# Fitting an antibody to the surface of YolD

The starting design is an antibody Fv that sits across a helix and a neighbouring patch of strands on YolD, an uncharacterized protein from the SPbeta prophage of Bacillus subtilis. All structures and outcomes here are computed predictions, and none has been measured.

Target: MLRDRGTIKWTSMMLPEHLTQLKQDLIDVSKIEKPSLDDQQIEEMDILVSEALEFNKELQFKLFHNGFVENVTGRVHYINFEQQKLHVKDQNDNTVYINMNNIIGVTYND

Starting design: VH: QVQLVQSGAEVKKPGASVKVSCKGSGYSFLLHLMHWVRQAPGQRLEWIGEIDPYEGKAKYNQKFKGRVTLTVDISASTAYMELSSLRSEDTAVYYCARRQLLGSRDRVDIWGQGTLVTVSS VL: DVVMTQSPLSLPVTPGEPASISCRSSQSLLDSNGDNLLNWYLQKPGQSPQLLIYGGSNRASGVPDRFSGSGSGTDFTLKISRVEAEDVGVYYCMQILETPATFGQGTKVEIK

Backbone model:
């Protein structure tokens, strides 16, 4: 591919402090705005979380935080309304804390 | 369709208690806080408290000084507000309202139709 | 408790004209995520409150686009670009950042 290693050559021509700033600029350009969910999307997630709680099903959560989307997979085992978090056990039985307001998508992990 | 349906109007004497029910449908009752709010005639809306249906824990407006008790029956998807030692100034319309936390900005979005409680001799 | 102050308390309007309602809180309503925990409601005569705006500026589902919210922190505004007859009622702001949740005094909008 004609451009496969152009990034390597390009970065080798720059001063270290210029590379740091360019890296940060690329991160900032990659940020997105928080997706807006309609009522139907929220109610569908509501149903999925409720079913997974009842039947101990594994879910894949799509989370929005600070301009980025990340995925967390696990089983909800506790709801903490004071902190506004779901406590999720991942595949390694580690507890991951998910802010309920950050959830932008939920699917079963079949 | 998401909705909250409250029990009917009540007429009580001073010193009695009243228990208002609020049945939720069309959504997962366990995943949402339930607020209780009242409105005396000609007055602003006044927050009574909220209940966490998962833990069964409630927070109360201290104005009511332990006269209010909030409970839930998860299997019936129903929240209850009991107000004891009623006074004439407790005459008001009482509302339940759902607080949505999941997947969006925090908001109180769905309200019951209201329950008029009249306290008179 | 967080004190919510609305202005004006009474707002007679002519249909088709704009309306503006102010809500000021005694402290910032920004949460740790940078979201404003302020809601706007319309209570039509004989009805329960109906959510119009959440988060200071987000229009609730089914609410006409003539309704808009703006502001942040302590100062918030609800605007109706062209008042219609069905917009009559009492408008309330509500903060849900701090316990107890608190409401403004209400703004009665009526046709003059």

Numbering runs sequentially along each chain, without an antibody scheme. The heavy chain makes nearly all the contacts. Its L33, D52, Y54 and L101 gather around target F81, while its S28, L31 and H32 lie along the helix near target D46. From CDR-H3, heavy-chain R98 and R107 form salt bridges with target E43 and D39, respectively. Each trial alters the working design, meaning the best one so far.

## Around target F81

Trial 1 makes the heavy-chain substitutions L33→I/Y54→I. Both original residues touch target F81, and the tyrosine also lies against target Y78 and I79 and hydrogen-bonds to the H77 backbone. The result is a far poorer predicted binder, with no reliable pose. Isoleucine offers neither tyrosine's ring nor its hydroxyl, but either change could be responsible.

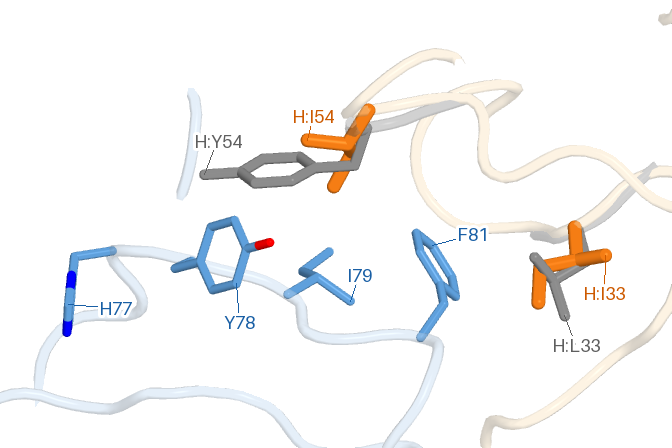
Heavy-chain L33→I/Y54→I, with old side chains in gray, new ones in orange, and target H77, Y78, I79 and F81 in blue. Here and below, any dashes link polar atoms that lie close in one sampled model; the discussion ignores those that don't recur across predictions.

Trial 2 changes only that CDR-H2 tyrosine, with heavy-chain Y54→S. The predicted effect is strongly negative, and the antibody cannot be placed with confidence. Serine keeps a hydroxyl, but is probably too short to reach the target backbone or cover the surface beneath the ring.

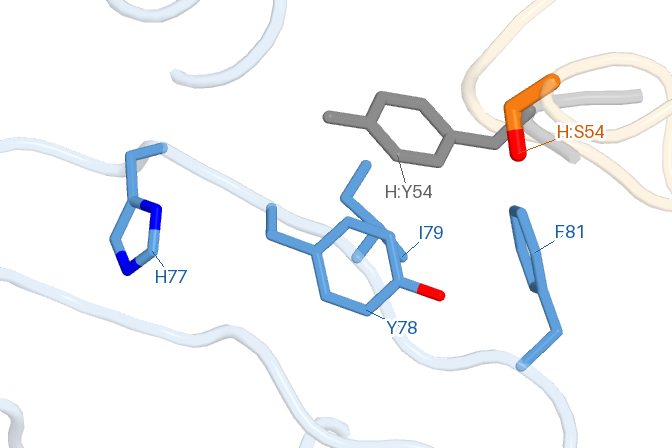
Heavy-chain Y54→S beside target H77, Y78, I79 and F81.

Trial 3, heavy-chain L33→V, alters only the leucine resting on target F81. It is far inferior by the score, again without a dependable pose. Valine is hydrophobic too, but shorter and branched closer to the backbone, so reach and shape seem to matter.

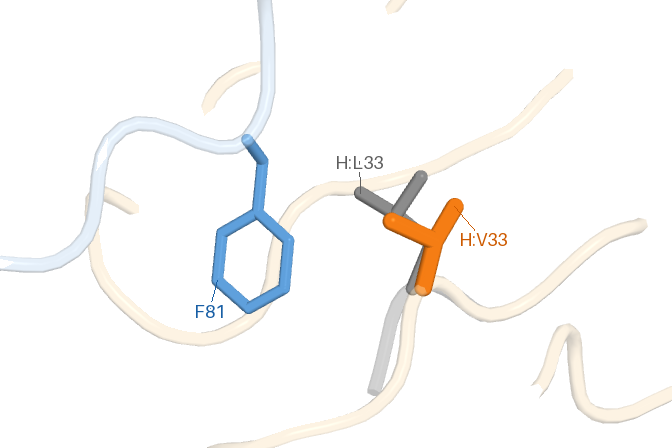
Heavy-chain L33→V beside target F81.

## Along the target helix

Trial 4 tries heavy-chain L102→F/R107→F. The leucine contacts target M45 and D46, and the arginine pairs with target D39. This is a much poorer predicted binder, so the starting design stays. No trustworthy pose emerges. Phenylalanine cannot form a salt bridge, and a ring in place of the leucine may crowd the helix.

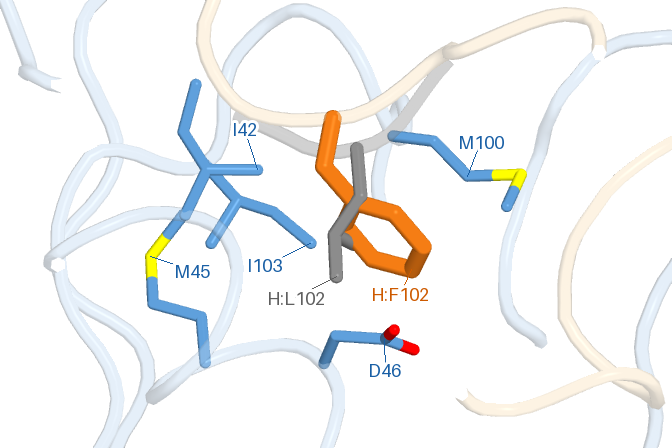
Heavy-chain L102→F among target I42, M45, D46, M100 and I103.

Trial 5 combines heavy-chain L30→I/L31→M with light-chain A101→P. Heavy-chain L30 grazes target L53, I79 and F81, while heavy-chain L31 rests on target D46, V49, S50 and I79. The alanine has no consistent contact. The predicted effect is positive, and all three enter the working design.

The isoleucine stays peripheral, the methionine keeps target D46 and V49, and the proline remains off the interface. Heavy-chain Y54 gains target L53, while heavy-chain Q100 loses target I42. These contacts do not clearly explain the gain, which may reflect how the loops settle.

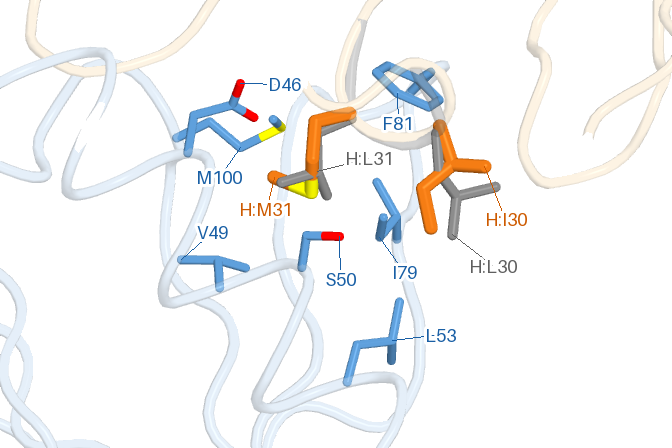
Heavy-chain L30→I/L31→M near target D46, V49, S50, L53, I79 and F81.

## CDR-H3 and its neighbouring loops

Trial 6 makes heavy-chain Y54→W/L101→Q/G103→A. The tyrosine touches target L53, H77, Y78 and I79, and the leucine touches target F81, Q84 and M100. The glycine shares a backbone hydrogen bond with target M100. The combination is far inferior by the score, and its pose is uncertain. A bulkier ring, a new polar group or a stiffer loop could each disturb the fit.

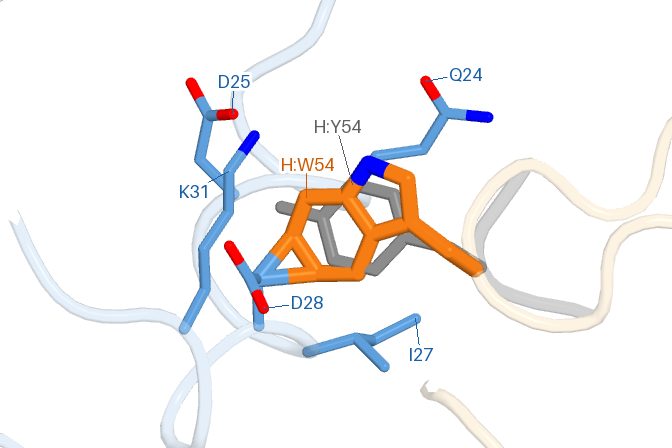
Heavy-chain Y54→W, with the old binder overlaid on the new pose, near target Q24, D25, I27, D28 and K31.

Trial 7 isolates heavy-chain G103→A, at the backbone link to target M100. It gives a poorer predicted binder. The link survives and the methyl group meets target I42, but heavy-chain S28, M31 and H32 each lose an interaction with target D46. Despite some new contacts elsewhere, the change appears to unsettle CDR-H1.

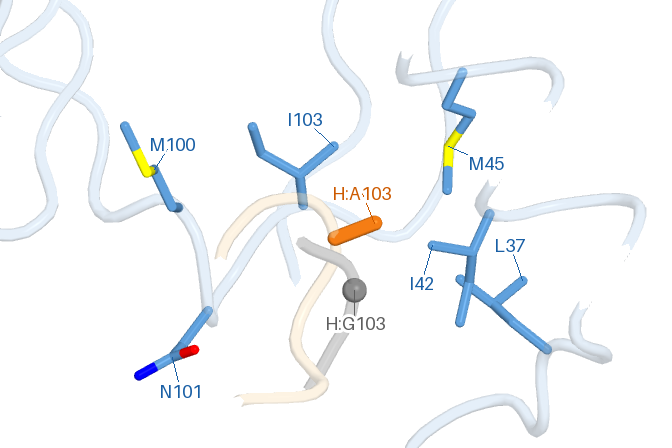
Heavy-chain G103→A near target I42, M45, M100 and N101.

Trial 8 replaces the same glycine through heavy-chain G103→H and adds light-chain N33→L, where the asparagine skims target N99, N101 and N102. Predicted binding is about the same, and neither is kept. The histidine contacts target I42 and M100 and hydrogen-bonds to target D46 and N101, while the leucine finds no steady partner. Heavy-chain L101 and L102 lose some packing, which may cancel the gains.

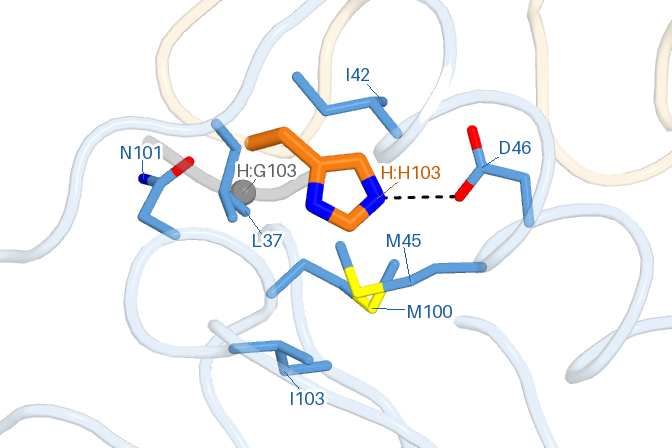
Heavy-chain G103→H near target I42, D46, M100 and N101.

Trial 9 introduces heavy-chain S28→W/R99→Q/L102→K. The serine's backbone hydrogen-bonds to target D46, the arginine brushes target Q84, and the leucine lies against target M45, D46 and M100. The predicted effect is strongly negative, with no credible pose to inspect. A charge between methionines could be costly, as could a large ring against the helix, but no single cause is isolated.

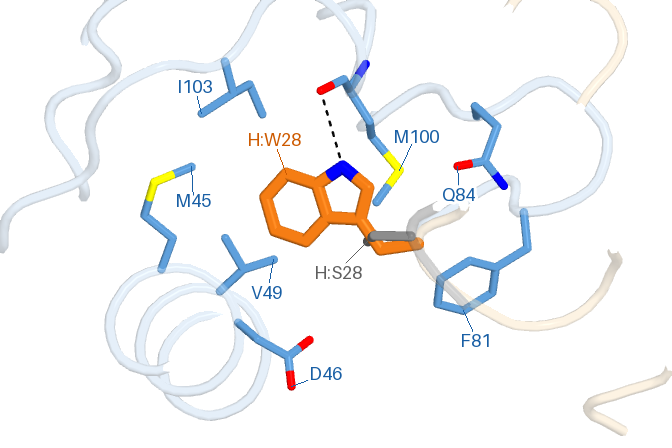
Heavy-chain S28→W, with the old binder overlaid on the new pose, near target M45, D46, V49, F81 and M100.

Trial 10 uses heavy-chain L33→W/G103→Y, replacing the leucine on target F81 and the glycine bonded to target M100. The pair is inferior by the score. Tryptophan still touches target F81, and tyrosine spreads over target I42, M45, D46 and M100, hydrogen-bonding to the aspartate. However, the glycine's backbone bond disappears, as do the bonds from heavy-chain S28 and H32 to target D46. The larger residues seem to gain contacts at their neighbours' expense.

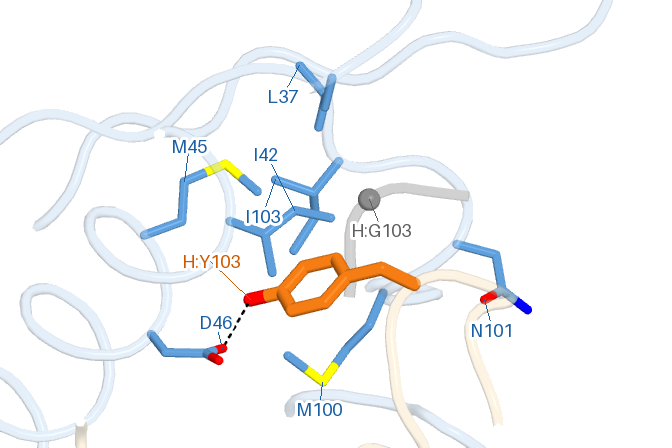
Heavy-chain G103→Y among target I42, M45, D46 and M100.

Trial 11 makes heavy-chain R105→P. The arginine forms a salt bridge with target D39, touches target I42 and hydrogen-bonds to the backbone of target L37. The variant is a better predicted binder and becomes the working design.

Proline has no lasting target contact, and heavy-chain R107 also loses its bridge to target D39. Meanwhile, heavy-chain V2, Q100 and L101 gain interactions with target E43, I42 and N101, respectively. Because proline restricts the backbone, it may hold CDR-H3 in a shape that serves other residues well.

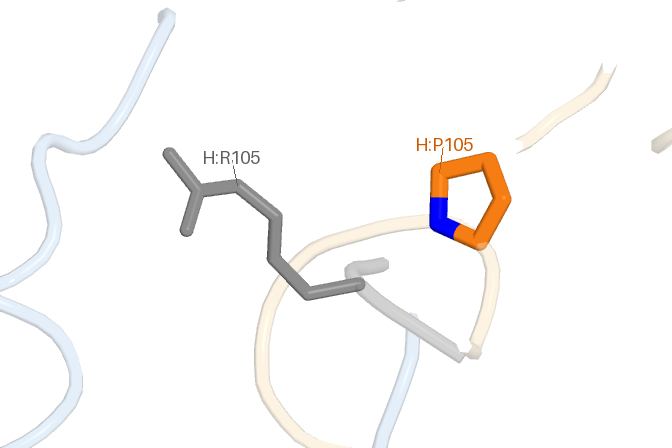
Heavy-chain R105→P, with the old binder overlaid on the new pose and no target residue close enough to draw.

## The rim of the interface

Trial 12 reverses an earlier substitution with heavy-chain I30→L, where the isoleucine now touches target S50. The predicted effect is neutral, and isoleucine stays. Leucine only grazes target L53, I79 and F81. This suggests that the gain in trial 5 owed more to one or both of its other substitutions.

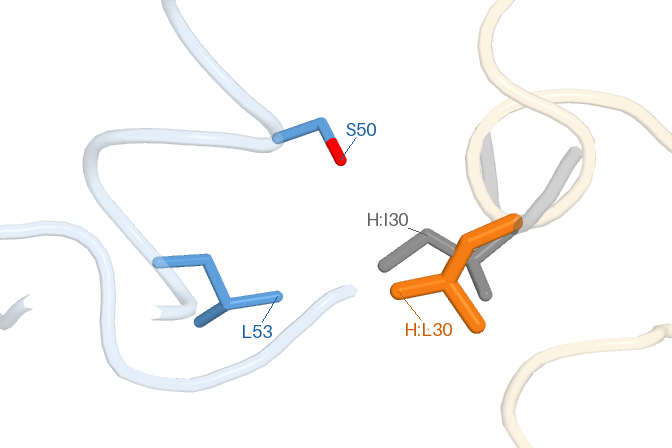
Heavy-chain I30→L beside target S50 and L53.

Trial 13 tests heavy-chain S104→G/P105→G. The serine's backbone hydrogen-bonds to target N101, while the proline has no regular partner. The variant is about level by the score and is not adopted. Both glycines brush target N101, and the first also skims target K34. Since a flexible pair does as well, rigidity alone is unlikely to explain trial 11, and removing the arginine may have mattered more.

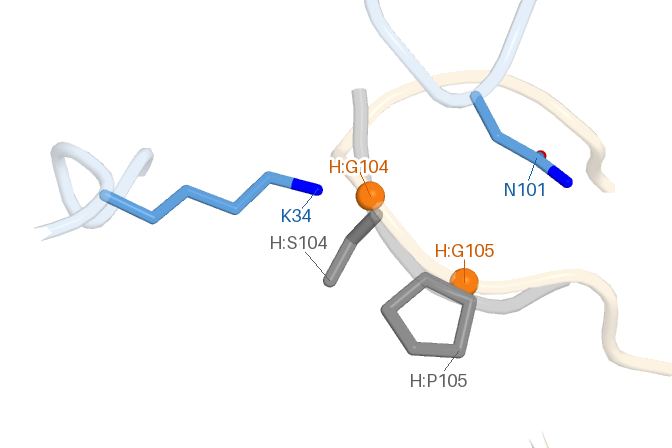
Heavy-chain S104→G/P105→G near target K34 and N101.

## Between target D46 and Q84

Trial 14 makes heavy-chain H32→Y/L102→Y. The histidine now only skirts target D46 and F81, and the leucine rests on target D46 and M100. The outcome is a far poorer predicted binder. Heavy-chain Y32 lies against target D46 and hydrogen-bonds to it, while heavy-chain Y102 keeps only target M100. Heavy-chain V2 and Y54 lose target E43 and L53, respectively, so the added bulk may nudge the antibody out of position.

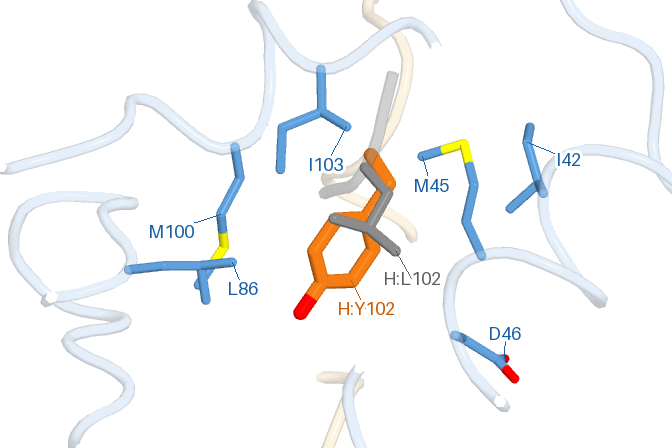
Heavy-chain L102→Y among target I42, M45, D46, L86, M100 and I103.

Trial 15, heavy-chain D106→L, replaces an aspartate that hydrogen-bonds to target Q84. Predicted binding hardly changes, and the aspartate stays. Leucine scarcely reaches target Q84, but the pose shifts and heavy-chain E50 and K59 meet target F81, perhaps compensating for the lost bond.

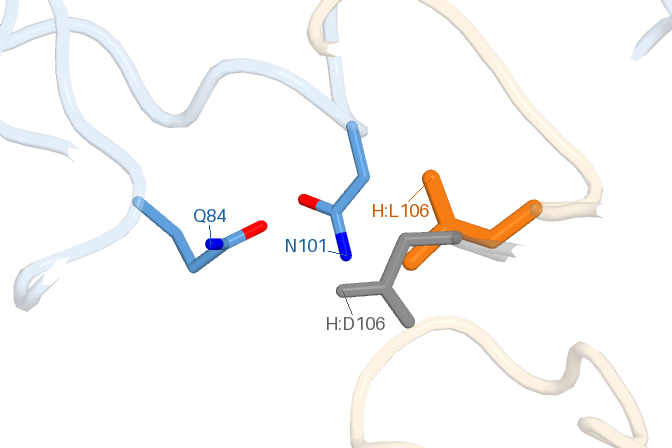
Heavy-chain D106→L beside target Q84 and N101.

Trial 16 pairs heavy-chain H32→N/L101→Q. The histidine lightly touches target D46 and F81. The leucine contacts target F81, Q84 and M100 and bonds through its backbone to target N101. The predicted effect is neutral, leaving the working design unchanged. Asparagine hydrogen-bonds to target D46, while glutamine keeps target M100 and N101 but gives up F81 and Q84. A gain at one position may be hiding a loss at the other.

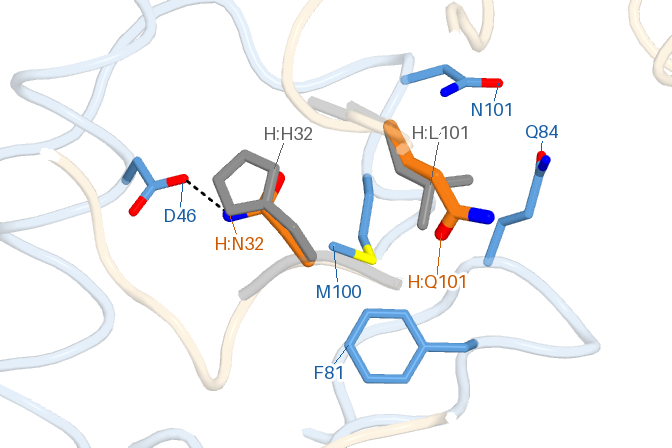
Heavy-chain H32→N/L101→Q near target D46, F81, Q84, M100 and N101.

## From the acidic helix across to target F81

Trial 17 makes heavy-chain S28→A/Q100→R. The serine touches target D46 and hydrogen-bonds to target S50, and the glutamine leans on target I42. The pair is superior by the score, and both are carried forward.

Alanine fits against target D46 and I47. Arginine keeps target I42 and adds salt bridges to target D39 and E43, while heavy-chain R107 regains its own bridge. Positive charge suits this acidic stretch, although the trial cannot divide the credit.

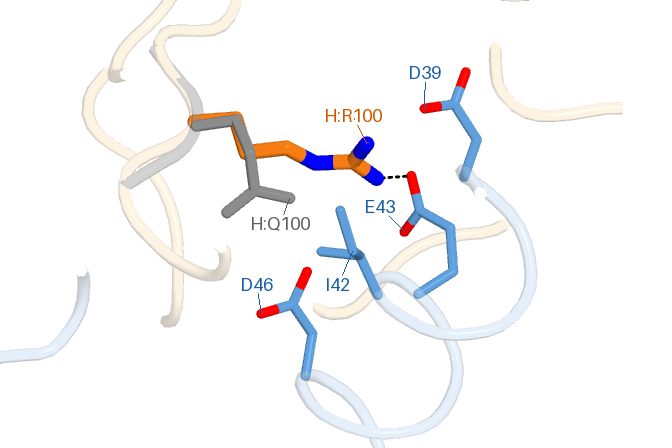
Heavy-chain Q100→R facing target D39, I42, E43 and D46.

Trial 18 combines heavy-chain R100→Q, at the arginine bridging target D39 and E43, with light-chain D31→N, at a residue without steady contact. The result is a comparable predicted binder and is not kept. Glutamine touches target I42 and hydrogen-bonds to target D46, the asparagine grazes target N101, and heavy-chain L101 gains backbone bonds to target N101. Either these changes make up for the lost salt bridges, or the alanine contributed much of the gain in trial 17.

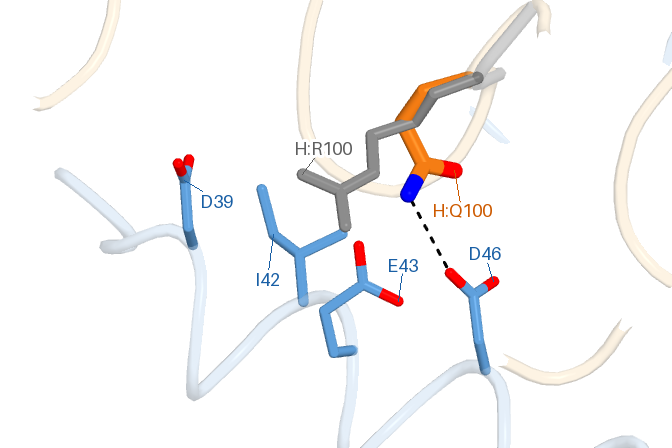
Heavy-chain R100→Q facing target D39, I42, E43 and D46.

Trial 19 makes heavy-chain L101→Q alone, replacing the leucine against target F81, Q84 and M100. The predicted effect is negative. Glutamine touches target Q84 and hydrogen-bonds to the backbone of target F81, but no longer packs against that residue or target M100. A polar bond apparently does not repay the lost hydrophobic contact. In trial 16, the accompanying asparagine or the different background may have masked this cost.

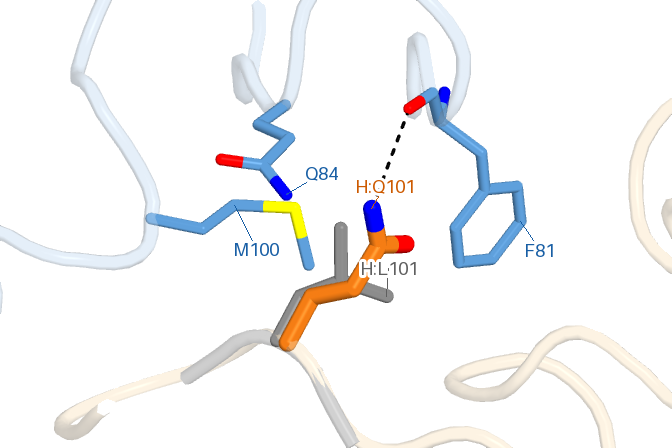
Heavy-chain L101→Q beside target F81, Q84 and M100.

## The whole interface

The best design is the one from trial 17, carrying heavy-chain S28→A/L30→I/L31→M/Q100→R/R105→P and light-chain A101→P. It is a far better predicted binder than the start, and its interface is modelled with confidence.

Final design: VH: QVQLVQSGAEVKKPGASVKVSCKGSGYAFIMHLMHWVRQAPGQRLEWIGEIDPYEGKAKYNQKFKGRVTLTVDISASTAYMELSSLRSEDTAVYYCARRRLLGSPDRVDIWGQGTLVTVSS VL: DVVMTQSPLSLPVTPGEPASISCRSSQSLLDSNGDNLLNWYLQKPGQSPQLLIYGGSNRASGVPDRFSGSGSGTDFTLKISRVEAEDVGVYYCMQILETPPTFGQGTKVEIK

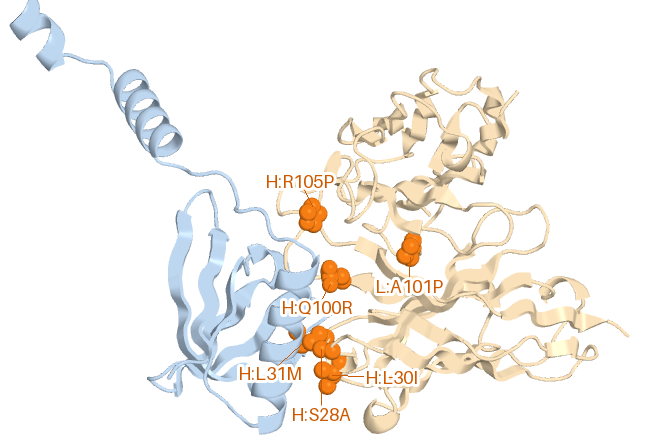
The final complex, with the target in pale blue, the binder in pale orange and side chains that differ from the start as orange spheres.

The predictions favor closely fitted hydrophobic side chains around target Y78, I79, F81 and M100. That means tyrosine at heavy-chain position 54 and leucines at heavy-chain 33 and 101, each supported by a single substitution. Leucine also looks preferable at heavy-chain 102, although its aromatic and charged replacements were only tried alongside other changes.

Along the helix, they favor a design with a small alanine at heavy-chain 28, methionine at 31 and a compact hydrogen-bonding partner for target D46 at 32. Heavy-chain R98, R100 and R107 complement target D39 and E43, though the middle arginine may be replaceable. In CDR-H3, no replacement improves on glycine at heavy-chain 103, and proline is preferred to arginine at 105. Heavy-chain 30, 104 and 106 tolerate the changes tried.

The predictions argue against shortening the hydrophobic residues around target F81 or making them polar, and against adding bulk or charge at heavy-chain 102. They also give little reason to chase extra contacts at one position when its neighbours lose their hold on the target as a result.